# Reading the interface between a minibinder and TrmB

Our target is the transcriptional regulator TrmB from Halobacteriales: MAHRRAARPRTARTRTGPAATPGPNRARTTVGRRETMTDDGEAEAVEALQRLGLSKYEAGVFVALERLGTGTARDVDRMTDVPRSQVYGAAENLEERGLVEVQQSNPIQYRAVPLEEARETLAERFEREQDRAFDYLERARDGADHKDEHQEGVWTVHGRDNVSSRIRQIVADAEQSVLYAGGTELLDEEVAATLRERADEIGVWVCSATVDDPELVEAFADSAVTLAPFPDDPTADGAGRLLAVDGHTVLLSVLGGEELPGIRTETAIWSADTGIATVLLELLRSHVVDDIEAEL

Our starting minibinder is: MEINLDLTAEELIELLLEKAEELKENDENVDIEELLEFAKELIDKGASIWAALTAVFYAIRRLFKEIIEEERERER

Co-folded model of the target and the binder:
């Protein structure tokens, strides 16, 4: 809670207590204990459950029952914006999903399953639906011609995590050489691990204006990755990362504005078009050390 | 073309976009490789490599945006 505002992409929780706008009461009080949970946090939970496959009504009823422990449809109606006429159907759907249990009593009582059980149930359903979809997609792909990934086109990737994921995929498929350059703050552990792993089989260069940066040295100290100099700090020019693989695949990114303090957006283009890669490598040739130039 | 040794990424973006328009006026299609050759000339004359890479990024994205808009116009 003390770090709430930095921990989430969304910004928010809080504080209410009132603190808020210059609210005078930031300290906890007996009444404040009940008010430390915010409406923003509940709305975020409901929205997340909807993205996991629950309807809005189902998510609302589930959250209400978890807060109550056990309750009747009337108890749920008092706690939520779900119309009473919809509570019975939502609870029935939640029971079918394994998220709610029903006590056969008069009146009927509902209970959300324990949170750890609910988490496991949702994860298992997601995995089953994923398997169902991908079992079909794999069969469909086996029965059709697949376009050559080395042909035309420039592809765009938005988002820092997505750019990192694309980098890992391109590096995992590398056969001869990898050159990675960019600010160390963009180098996450998953990309670093992929680079270390590939360096056991192929030439991998990580290029930086500050090759003696302790974080960079530590990240690659026990690996076959070669650290090499590269001119200039990319941050001042709004540049992100550069990746060149096998002389025919390149990725280039830029940093945009901040969505959160200290976190700039990243957008990349990448291409396996040999013509584009050749020209981009020509741009780099006079600015890399001779060992890397020969591999490019 | 005359350039200064210390162009910023923003200035390089403008030069690359102006070059792209010049190439388009002489040919209906702009070849990305010709645009990149121009960027290489700027680097060879002393432009910062990261500034030039940033400019290339935006020039390529602008060309893609124009291609998409032209396709949408033809499909009306």
């Amino acid at each position: 809670m003390a770090h709430r505002r930095a921990a989430r992409p969304r910004t928010a929780r809080t504080r209410t207590g009132p603190a808020a706008t210059p609210g005078p009461n930031r300290a906890r009080t007996t009444v404040g204990r009940r008010e430390t949970m915010t409406d923003d946090g509940e709305a975020e939970a409901v929205e997340a459950l909807q993205r996991l496959g629950l309807s809005k009504y189902e998510a609302g009823v589930f959250v209400a029952l978890e807060r109550l422990g056990t309750g009747t449809a009337r108890d749920v109606d008092r706690m939520t914006d779900v119309p009473r006429s919809q509570v019975y159907g939502a609870a029935e759907n939640l029971e079918e999903r394994g998220l709610v249990e029903v006590q056969q009593s008069n009146p009927i009582q509902y209970r959300a399953v324990p949170l750890e059980e609910a988490r496991e149930t949702l994860a298992e359903r997601f995995e089953r639906e994923q398997d169902r979809a991908f079992d079909y997609l794999e069969r469909a792909r086996d029965g059709a011609d697949h376009k050559d990934e080395h042909q035309e086109g420039v592809w765009t990737v938005h988002g820092r995590d997505n750019v990192s994921s694309r980098i890992r995929q391109i590096v995992a498929d590398a056969e001869q050489s990898v050159l990675y350059a960019g600010g160390t703050e963009l180098l996450d552990e998953e990309v670093a691990a992929t680079l270390r792993e590939r360096a056991d089989e192929i030439g991998v260069w990580v290029c930086s204006a500050t090759v003696d940066d302790p974080e960079l040295v530590e990240a690659f100290a026990d690996s076959a990755v070669t650290l090499a100099p590269f001119p200039d700090d990319p941050t001042a020019d709004g540049a992100g990362r550069l990746l060149a693989v096998d002389g025919h695949t390149v990725l280039l990114s830029v940093l945009g504005g901040e969505e959160l303090p200290g976190i700039r957006t990243e957008t990349a283009i990448w291409s396996a078009d040999t013509g584009i890669a050749t020209v981009l490598l020509e741009l780099l040739r006079s600015h890399v050390v001779d060992d890397i130039e020969a591999e490019l | 073309m005359e350039i200064n040794l210390d162009l910023t990424a923003e200035e390089l973006i403008e030069l690359l976009l102006e070059k792209a328009e010049e190439l388009k006026e002489n040919d209906e299609n702009v070849d990305i490789e010709e645009l990149l050759e121009f960027a290489k000339e700027l680097i060879d004359k002393g432009a910062s490599i990261w500034a030039a890479l940033t400019a290339v990024f935006y020039a390529i994205r602008r060309l893609f945006k124009e291609i998409i808009e032209e396709e949408r116009e033809r499909e009306r």

The site combines a target helix, running from Gly275 to Val288, with neighbouring strands and a loop around Phe230. The binder's second helix lies against the target helix, while its third reaches the strands and loop. Below, positions up to 76 belong to the binder and higher ones to the target.

Every structure and binding outcome here is computed, and none is measured. We compare each candidate with the baseline, the best design so far.

## Ile43→Trp and Arg61→Leu

We begin with Ile43, which rests on the target's Leu283 and His287, and Arg61, which only grazes His158 and Thr267. With tryptophan and leucine in their places, the candidate is a poorer predicted binder. Trp43 adds a hydrogen bond to His287 and Leu61 reaches Ile269, so new contacts alone are no guarantee. Perhaps tryptophan is too bulky here.

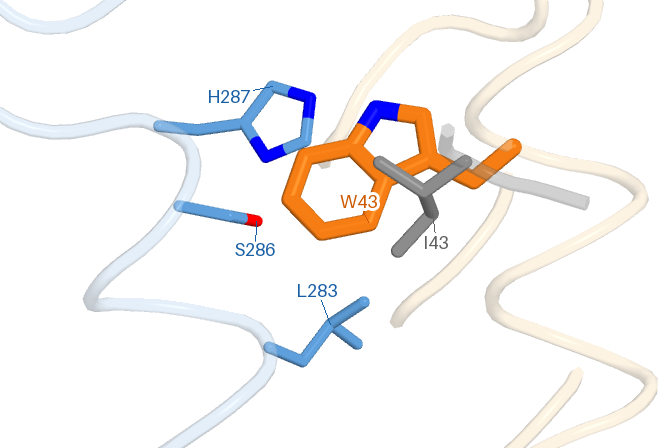
Ile43→Trp beside Leu283 and His287, with the old side chain gray, the new one orange and target residues blue. The close-ups each come from a single predicted structure, whose polar contacts are dashed; some don't hold up in repeat predictions, and the text doesn't count them.

## Trp50→Leu and Ala51→Tyr

Trp50 nestles among the target's Ala181, Phe230, Pro234, Ala239 and Leu242, and hydrogen-bonds to the backbone of Pro231 and Asp232. Ala51 touches Asp237. Shrinking one and enlarging the other is expected to reduce affinity sharply, and the binder has no reliable placement. Leucine can match neither tryptophan's broad ring nor its hydrogen bonding, though tyrosine may also crowd the loop.

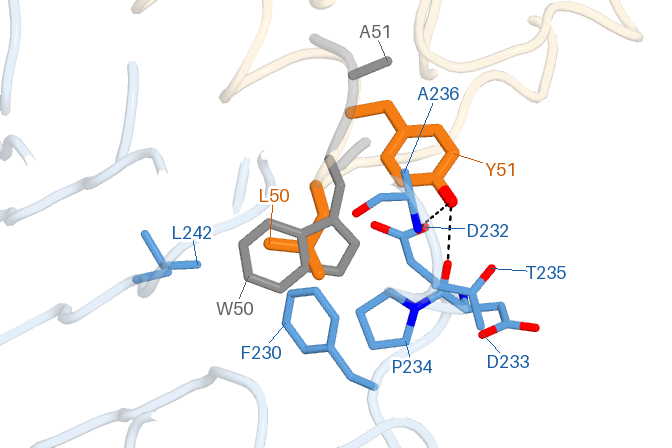
Trp50→Leu and Ala51→Tyr near the target's Phe230, Asp232, Pro234 and Leu242.

## Ile43→Val, Ile49→Leu, Phe57→His and Arg61→Met

Alongside positions 43 and 61, we now change Ile49, which contacts the target's Pro231, Leu284 and His287, and Phe57, which covers Leu252, Val254 and Thr267 through Ile269. This candidate is superior by the score and becomes the baseline.

Val43 retains Leu283, while Leu49 meets Phe230, Leu283 and His287. His57 keeps the strand contacts and adds Ser253, and Met61 settles against Thr156 and Ile269. Tyr58 gains a hydrogen bond to Leu255's backbone, although bonds to Asp232 and Asp237 disappear. Closer packing on the strands may explain the gain, but we cannot credit any single substitution.

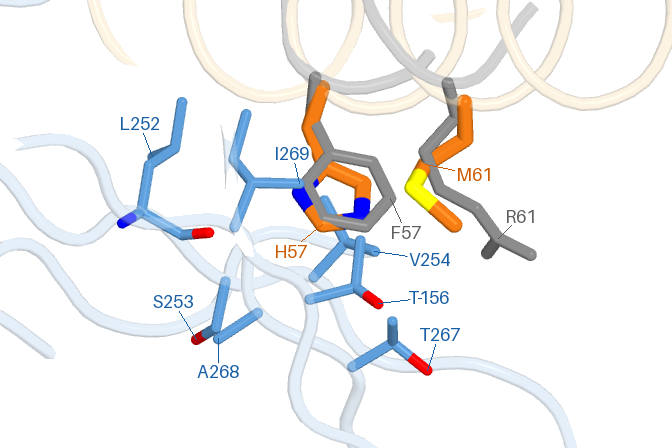
Phe57→His and Arg61→Met with the target's Thr156, Leu252, Val254 and Ile269.

## Glu33→Tyr and Leu49→Lys

Glu33 sits against the target's Gly275 and Ile276, and Leu49 against Phe230, Leu283 and His287. Tyrosine and lysine here give a far poorer predicted binder, whose position is uncertain. Putting a charge into the largely nonpolar surroundings of position 49 is a plausible cause.

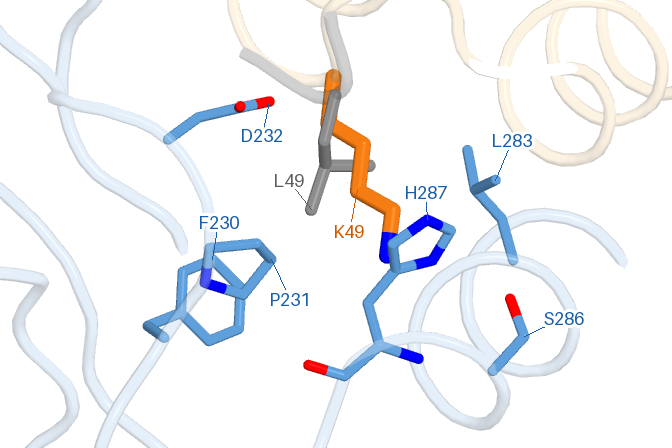
Leu49→Lys, laid onto the baseline's pose, near the target's Phe230, Leu283 and His287.

## Ile32→Tyr, Leu36→Met, Glu37→Phe and Leu49→Ala

Ile32 touches the target's Ile276, Leu36 spans Ile276, Val279 and Leu280, and Glu37 meets Val279, close to the like-charged Glu282. Changing these together with Leu49 proves far inferior by the score. Tyr32, Met36 and Phe37 keep the same packing partners, but Ala49 loses its own and makes only a backbone hydrogen bond to Asp232. That vacated space is the likeliest culprit.

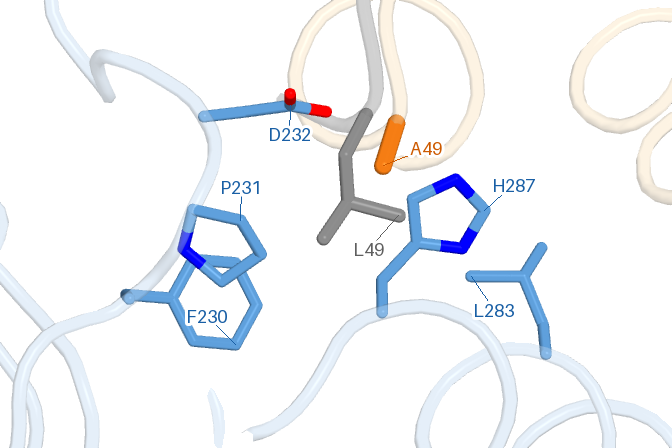
Leu49→Ala beside the target's Phe230, Asp232, Leu283 and His287.

## Val43→Tyr and Leu49→Met

Val43 and Leu49 both lean on the target's Leu283. Replacing them is expected to reduce affinity greatly. Tyr43 hydrogen-bonds to Ser286 and His287, but Met49 lets go of Leu283, and Tyr58 loses its bond to Leu255. Again a large ring at 43 accompanies a loss, perhaps by shifting the binder.

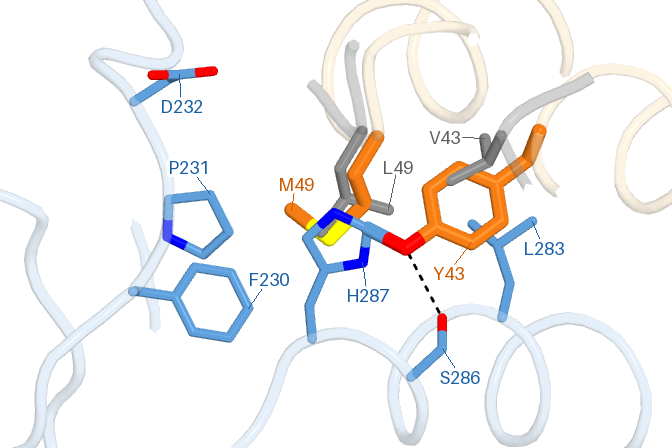
Leu49→Met and Val43→Tyr near the target's Phe230, Leu283, Ser286 and His287.

## Thr54→Trp and Tyr58→Phe

Thr54 and Tyr58 share the target's Val254, and Tyr58 also bonds to Leu255's backbone. The candidate is a much poorer predicted binder. Both new rings still touch Val254, but phenylalanine lacks the hydroxyl for that bond, and tryptophan brings bulk without finding new partners. Either could be costly.

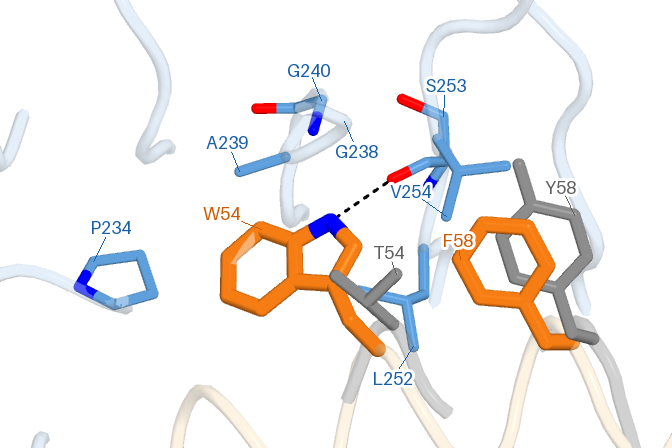
Thr54→Trp and Tyr58→Phe with the target's Ala239, Leu252 and Val254.

## Ile32→Phe and Phe64→Arg

Ile32 contacts the target's Ile276, and Phe64 its Val154. By the score, this pair of substitutions is inferior. Phe32 stays on Ile276, while Arg64 trades Val154 for a hydrogen bond to Thr156, and Met61 loses Ile269. A polar bond may be poor compensation for that nonpolar packing.

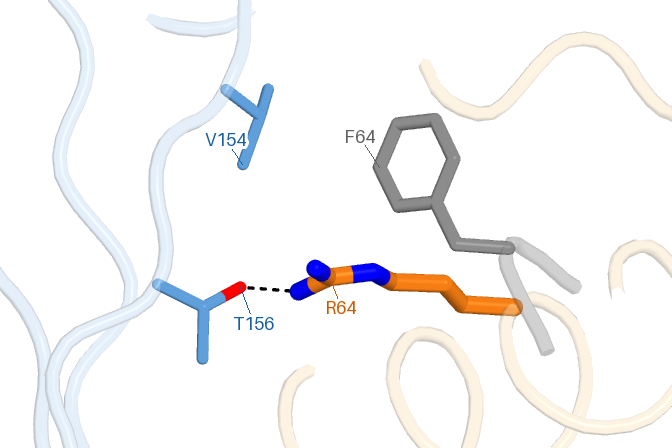
Phe64→Arg next to the target's Val154 and Thr156.

## Leu36→Ala and Glu37→Lys

Recall that Leu36 covers the target's Ile276, Val279 and Leu280, while Glu37 lies on Val279 near Glu282. Alanine and lysine are expected to enhance affinity, and we carry both forward. Their packing partners are unchanged, and Ile32 now reaches Val154. Alanine may let the helices sit closer, and lysine removes a possible repulsion, but their effects are not separated.

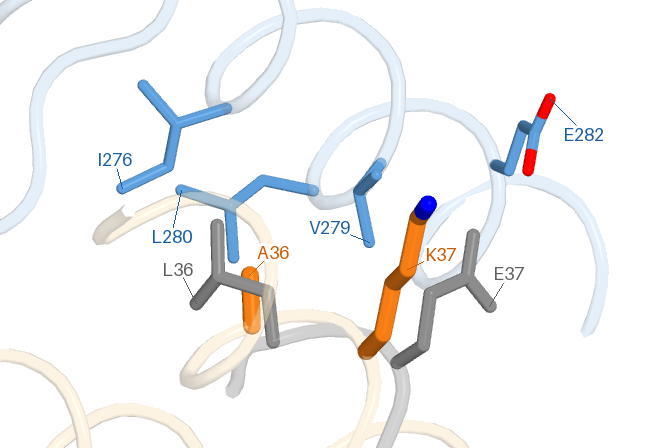
Leu36→Ala and Glu37→Lys facing the target's Ile276, Val279, Leu280 and Glu282.

## Ile32→Leu, Glu33→Lys, Lys37→Glu and Ser48→Gly

Here Ile32 touches the target's Val154 and Ile276, Glu33 touches Gly275 and Val279, Lys37 touches Val279, and Ser48 has no lasting partner. Predicted binding is essentially unchanged, so the baseline stays. Leu32 loses Val154, Gly48 brushes Asp232, and the swapped charges keep their contacts. Unless effects cancel, glutamate at 37 is no great liability.

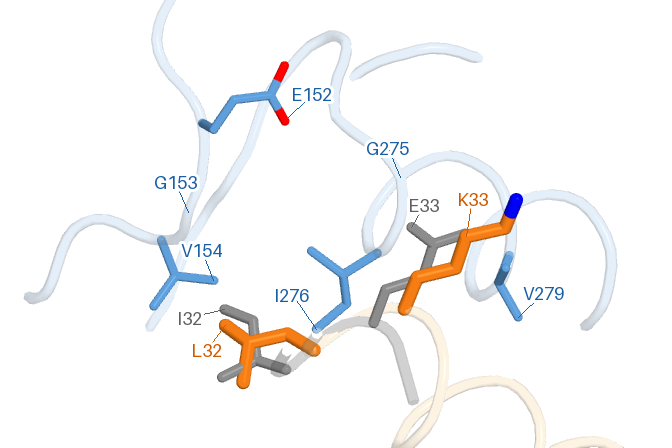
Glu33→Lys and Ile32→Leu near the target's Val154, Gly275, Ile276 and Val279.

## Glu33→Trp and His57→Tyr

Glu33 lies on the target's Gly275 and Val279. His57 packs across the strands and, in this baseline, hydrogen-bonds to Thr267's backbone. Larger rings at both positions make a poorer predicted binder. Trp33 moves toward Glu282, and Tyr57 loses both Ser253 and the hydrogen bond, suggesting that compact, polar histidine fits better.

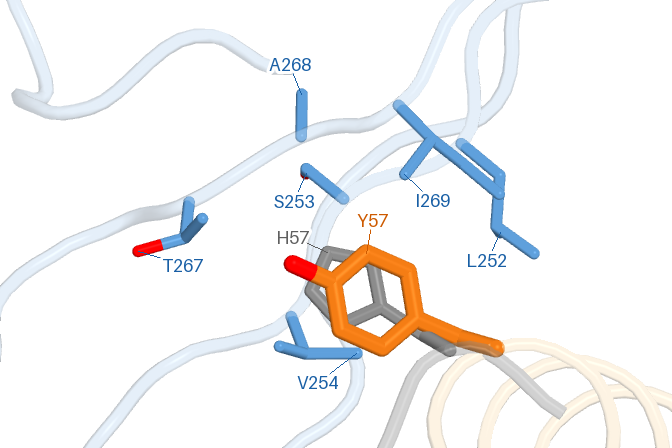
His57→Tyr over the target's Leu252, Ser253, Val254, Thr267 and Ile269.

## Ala9→Leu, Lys37→Glu, Val43→Ile and Tyr58→Met

Ala9 skims the target's Thr235, Lys37 meets Val279, Val43 meets Leu283, and Tyr58 engages Val254 and Leu255. The candidate comes out inferior by the score. Leu9 remains peripheral, Glu37 and Ile43 keep their partners, and Lys40 gains a salt bridge to Glu282. Met58, however, cannot make the bond to Leu255, which may matter more.

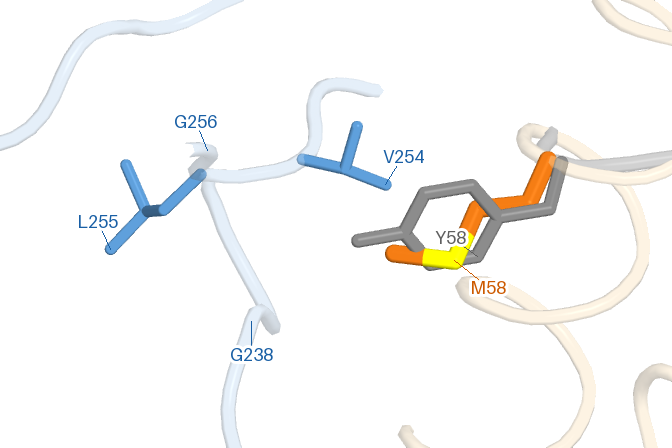
Tyr58→Met beside the target's Val254 and Leu255.

## Glu33→Lys and Leu49→Ile

Glu33 still contacts the target's Gly275 and Val279, and Leu49 its Phe230, Leu283 and His287. This pair yields a better predicted binder, our new baseline.

Lys33 adds Ile276. Ile49 exchanges Leu283 for Pro231 and bonds through its backbone to Asp232. Nearby, Trp50 gains Asp232 and Arg241, and Leu53 gains Leu242. Isoleucine's branching may seat this end of the helix more snugly, though lysine could contribute too.

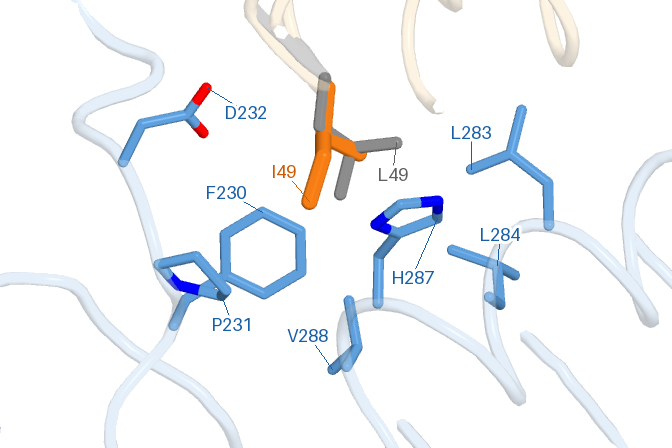
Leu49→Ile among the target's Phe230, Pro231, Asp232 and His287.

## Ile32→Val, Ala36→Pro, Ala39→Asn and His57→Arg

Ile32 touches the target's Gly153 and Ile276, Ala36 touches Val279 and Leu280, Ala39 grazes Leu283, and His57 holds the strands. Together, the substitutions are expected to reduce affinity severely, and no dependable binding arrangement emerges. Proline tends to break a helix, and arginine may be too long for histidine's niche.

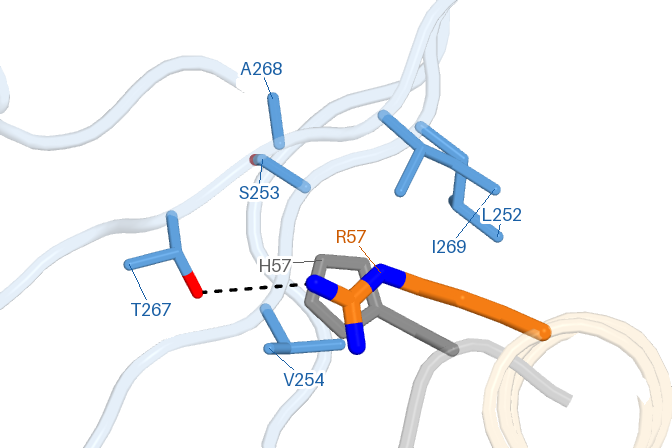
His57→Arg near the target's Leu252, Val254, Thr267 and Ile269.

## Lys40→Tyr and Lys45→Gln

Lys40 lies along the target's Glu282 and Leu283, whereas Lys45 makes no consistent contact. The candidate is comparable by the score and is not kept. Tyr40 adds packing and a hydrogen bond at Ser286, while Gln45 stays clear of the target.

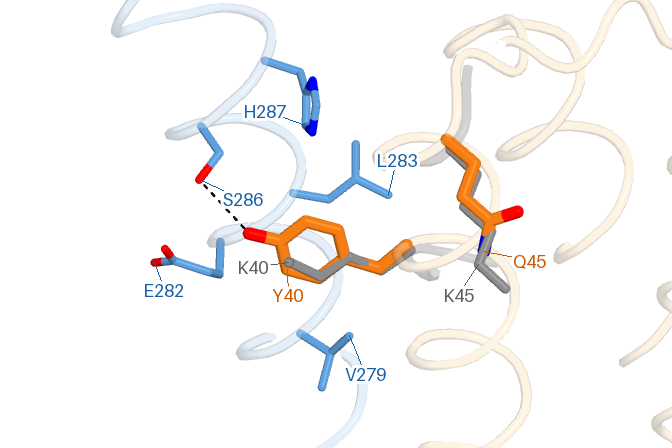
Lys40→Tyr and Lys45→Gln, with the target's Glu282, Leu283 and Ser286.

## Lys40→Tyr and Glu73→Arg

Now the same substitution is paired with one at Glu73, which lies off the interface. Expected affinity hardly moves. Tyr40 keeps lysine's partners and reaches His287, and Arg73 finds no steady partner.

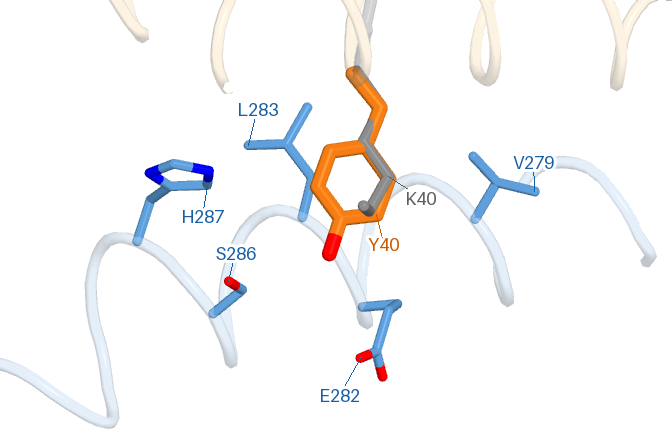
Lys40→Tyr near the target's Glu282, Leu283 and His287.

## Lys40→Tyr and Ile67→Arg

Ile67 likewise has no stable target contact. Changing it along with Lys40 gives neither a better nor a poorer predicted binder. Tyr40 touches Glu282, Leu283 and Ser286, and Arg67 remains unengaged. Position 40 seems to accept either a long chain or a ring.

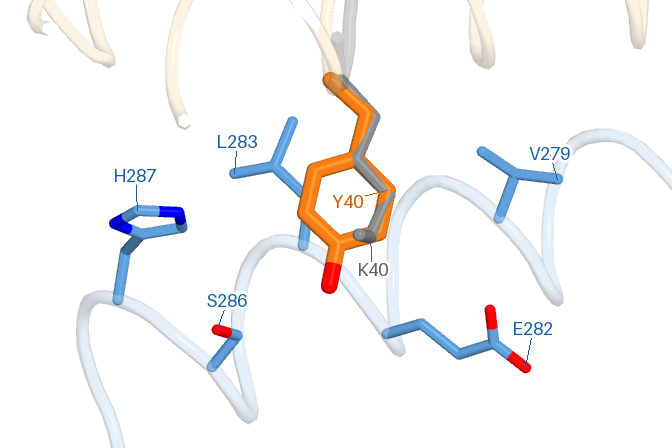
Lys40→Tyr alongside the target's Val279, Glu282, Leu283 and Ser286.

## The resulting design

The best design overall is the baseline established by Glu33→Lys and Leu49→Ile: MEINLDLTAEELIELLLEKAEELKENDENVDIKELAKFAKELVDKGASIWAALTAVHYAIMRLFKEIIEEERERER

It carries Lys33, Ala36, Lys37, Val43, His57 and Met61, with position 49 back at its original isoleucine. It is a far better predicted binder than the start, and its interface is modelled with confidence.

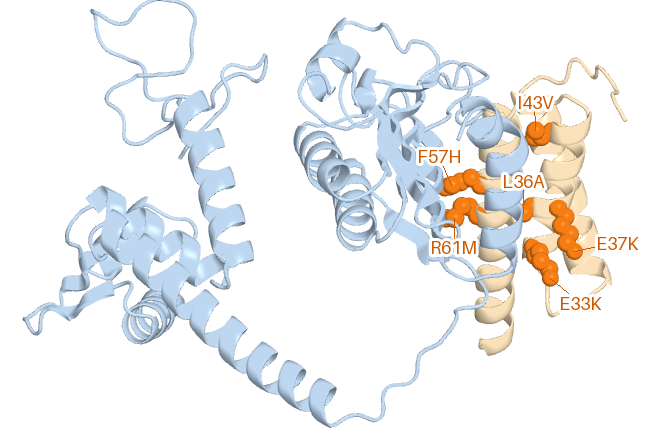
The final complex, target pale blue and binder pale orange, with side chains that differ from the start as orange spheres.

## What TrmB wants from a binder

Because substitutions come in groups, these preferences are inferences. The predictions favor a core on the third helix: Trp50 in the pocket between the target's Phe230 and Leu242, a branched nonpolar residue at 49, and Leu53 beside them. Along the strands they favor compact Thr54 and His57, with Tyr58 and nonpolar residues at 61 and 64. Tyrosine's bond to Leu255 is absent from the final model, so its role remains uncertain.

Against the target helix, they favor Ile32, small side chains at 36 and 43, and, more tentatively, lysines at 33 and 37. Position 40 is tolerant. They disfavor large rings at 32, 33, 43 and 54, lysine, alanine or methionine at 49, replacing Trp50, and proline within the second helix. Overall, a close fit appears to count for more than an extra hydrogen bond at the rim.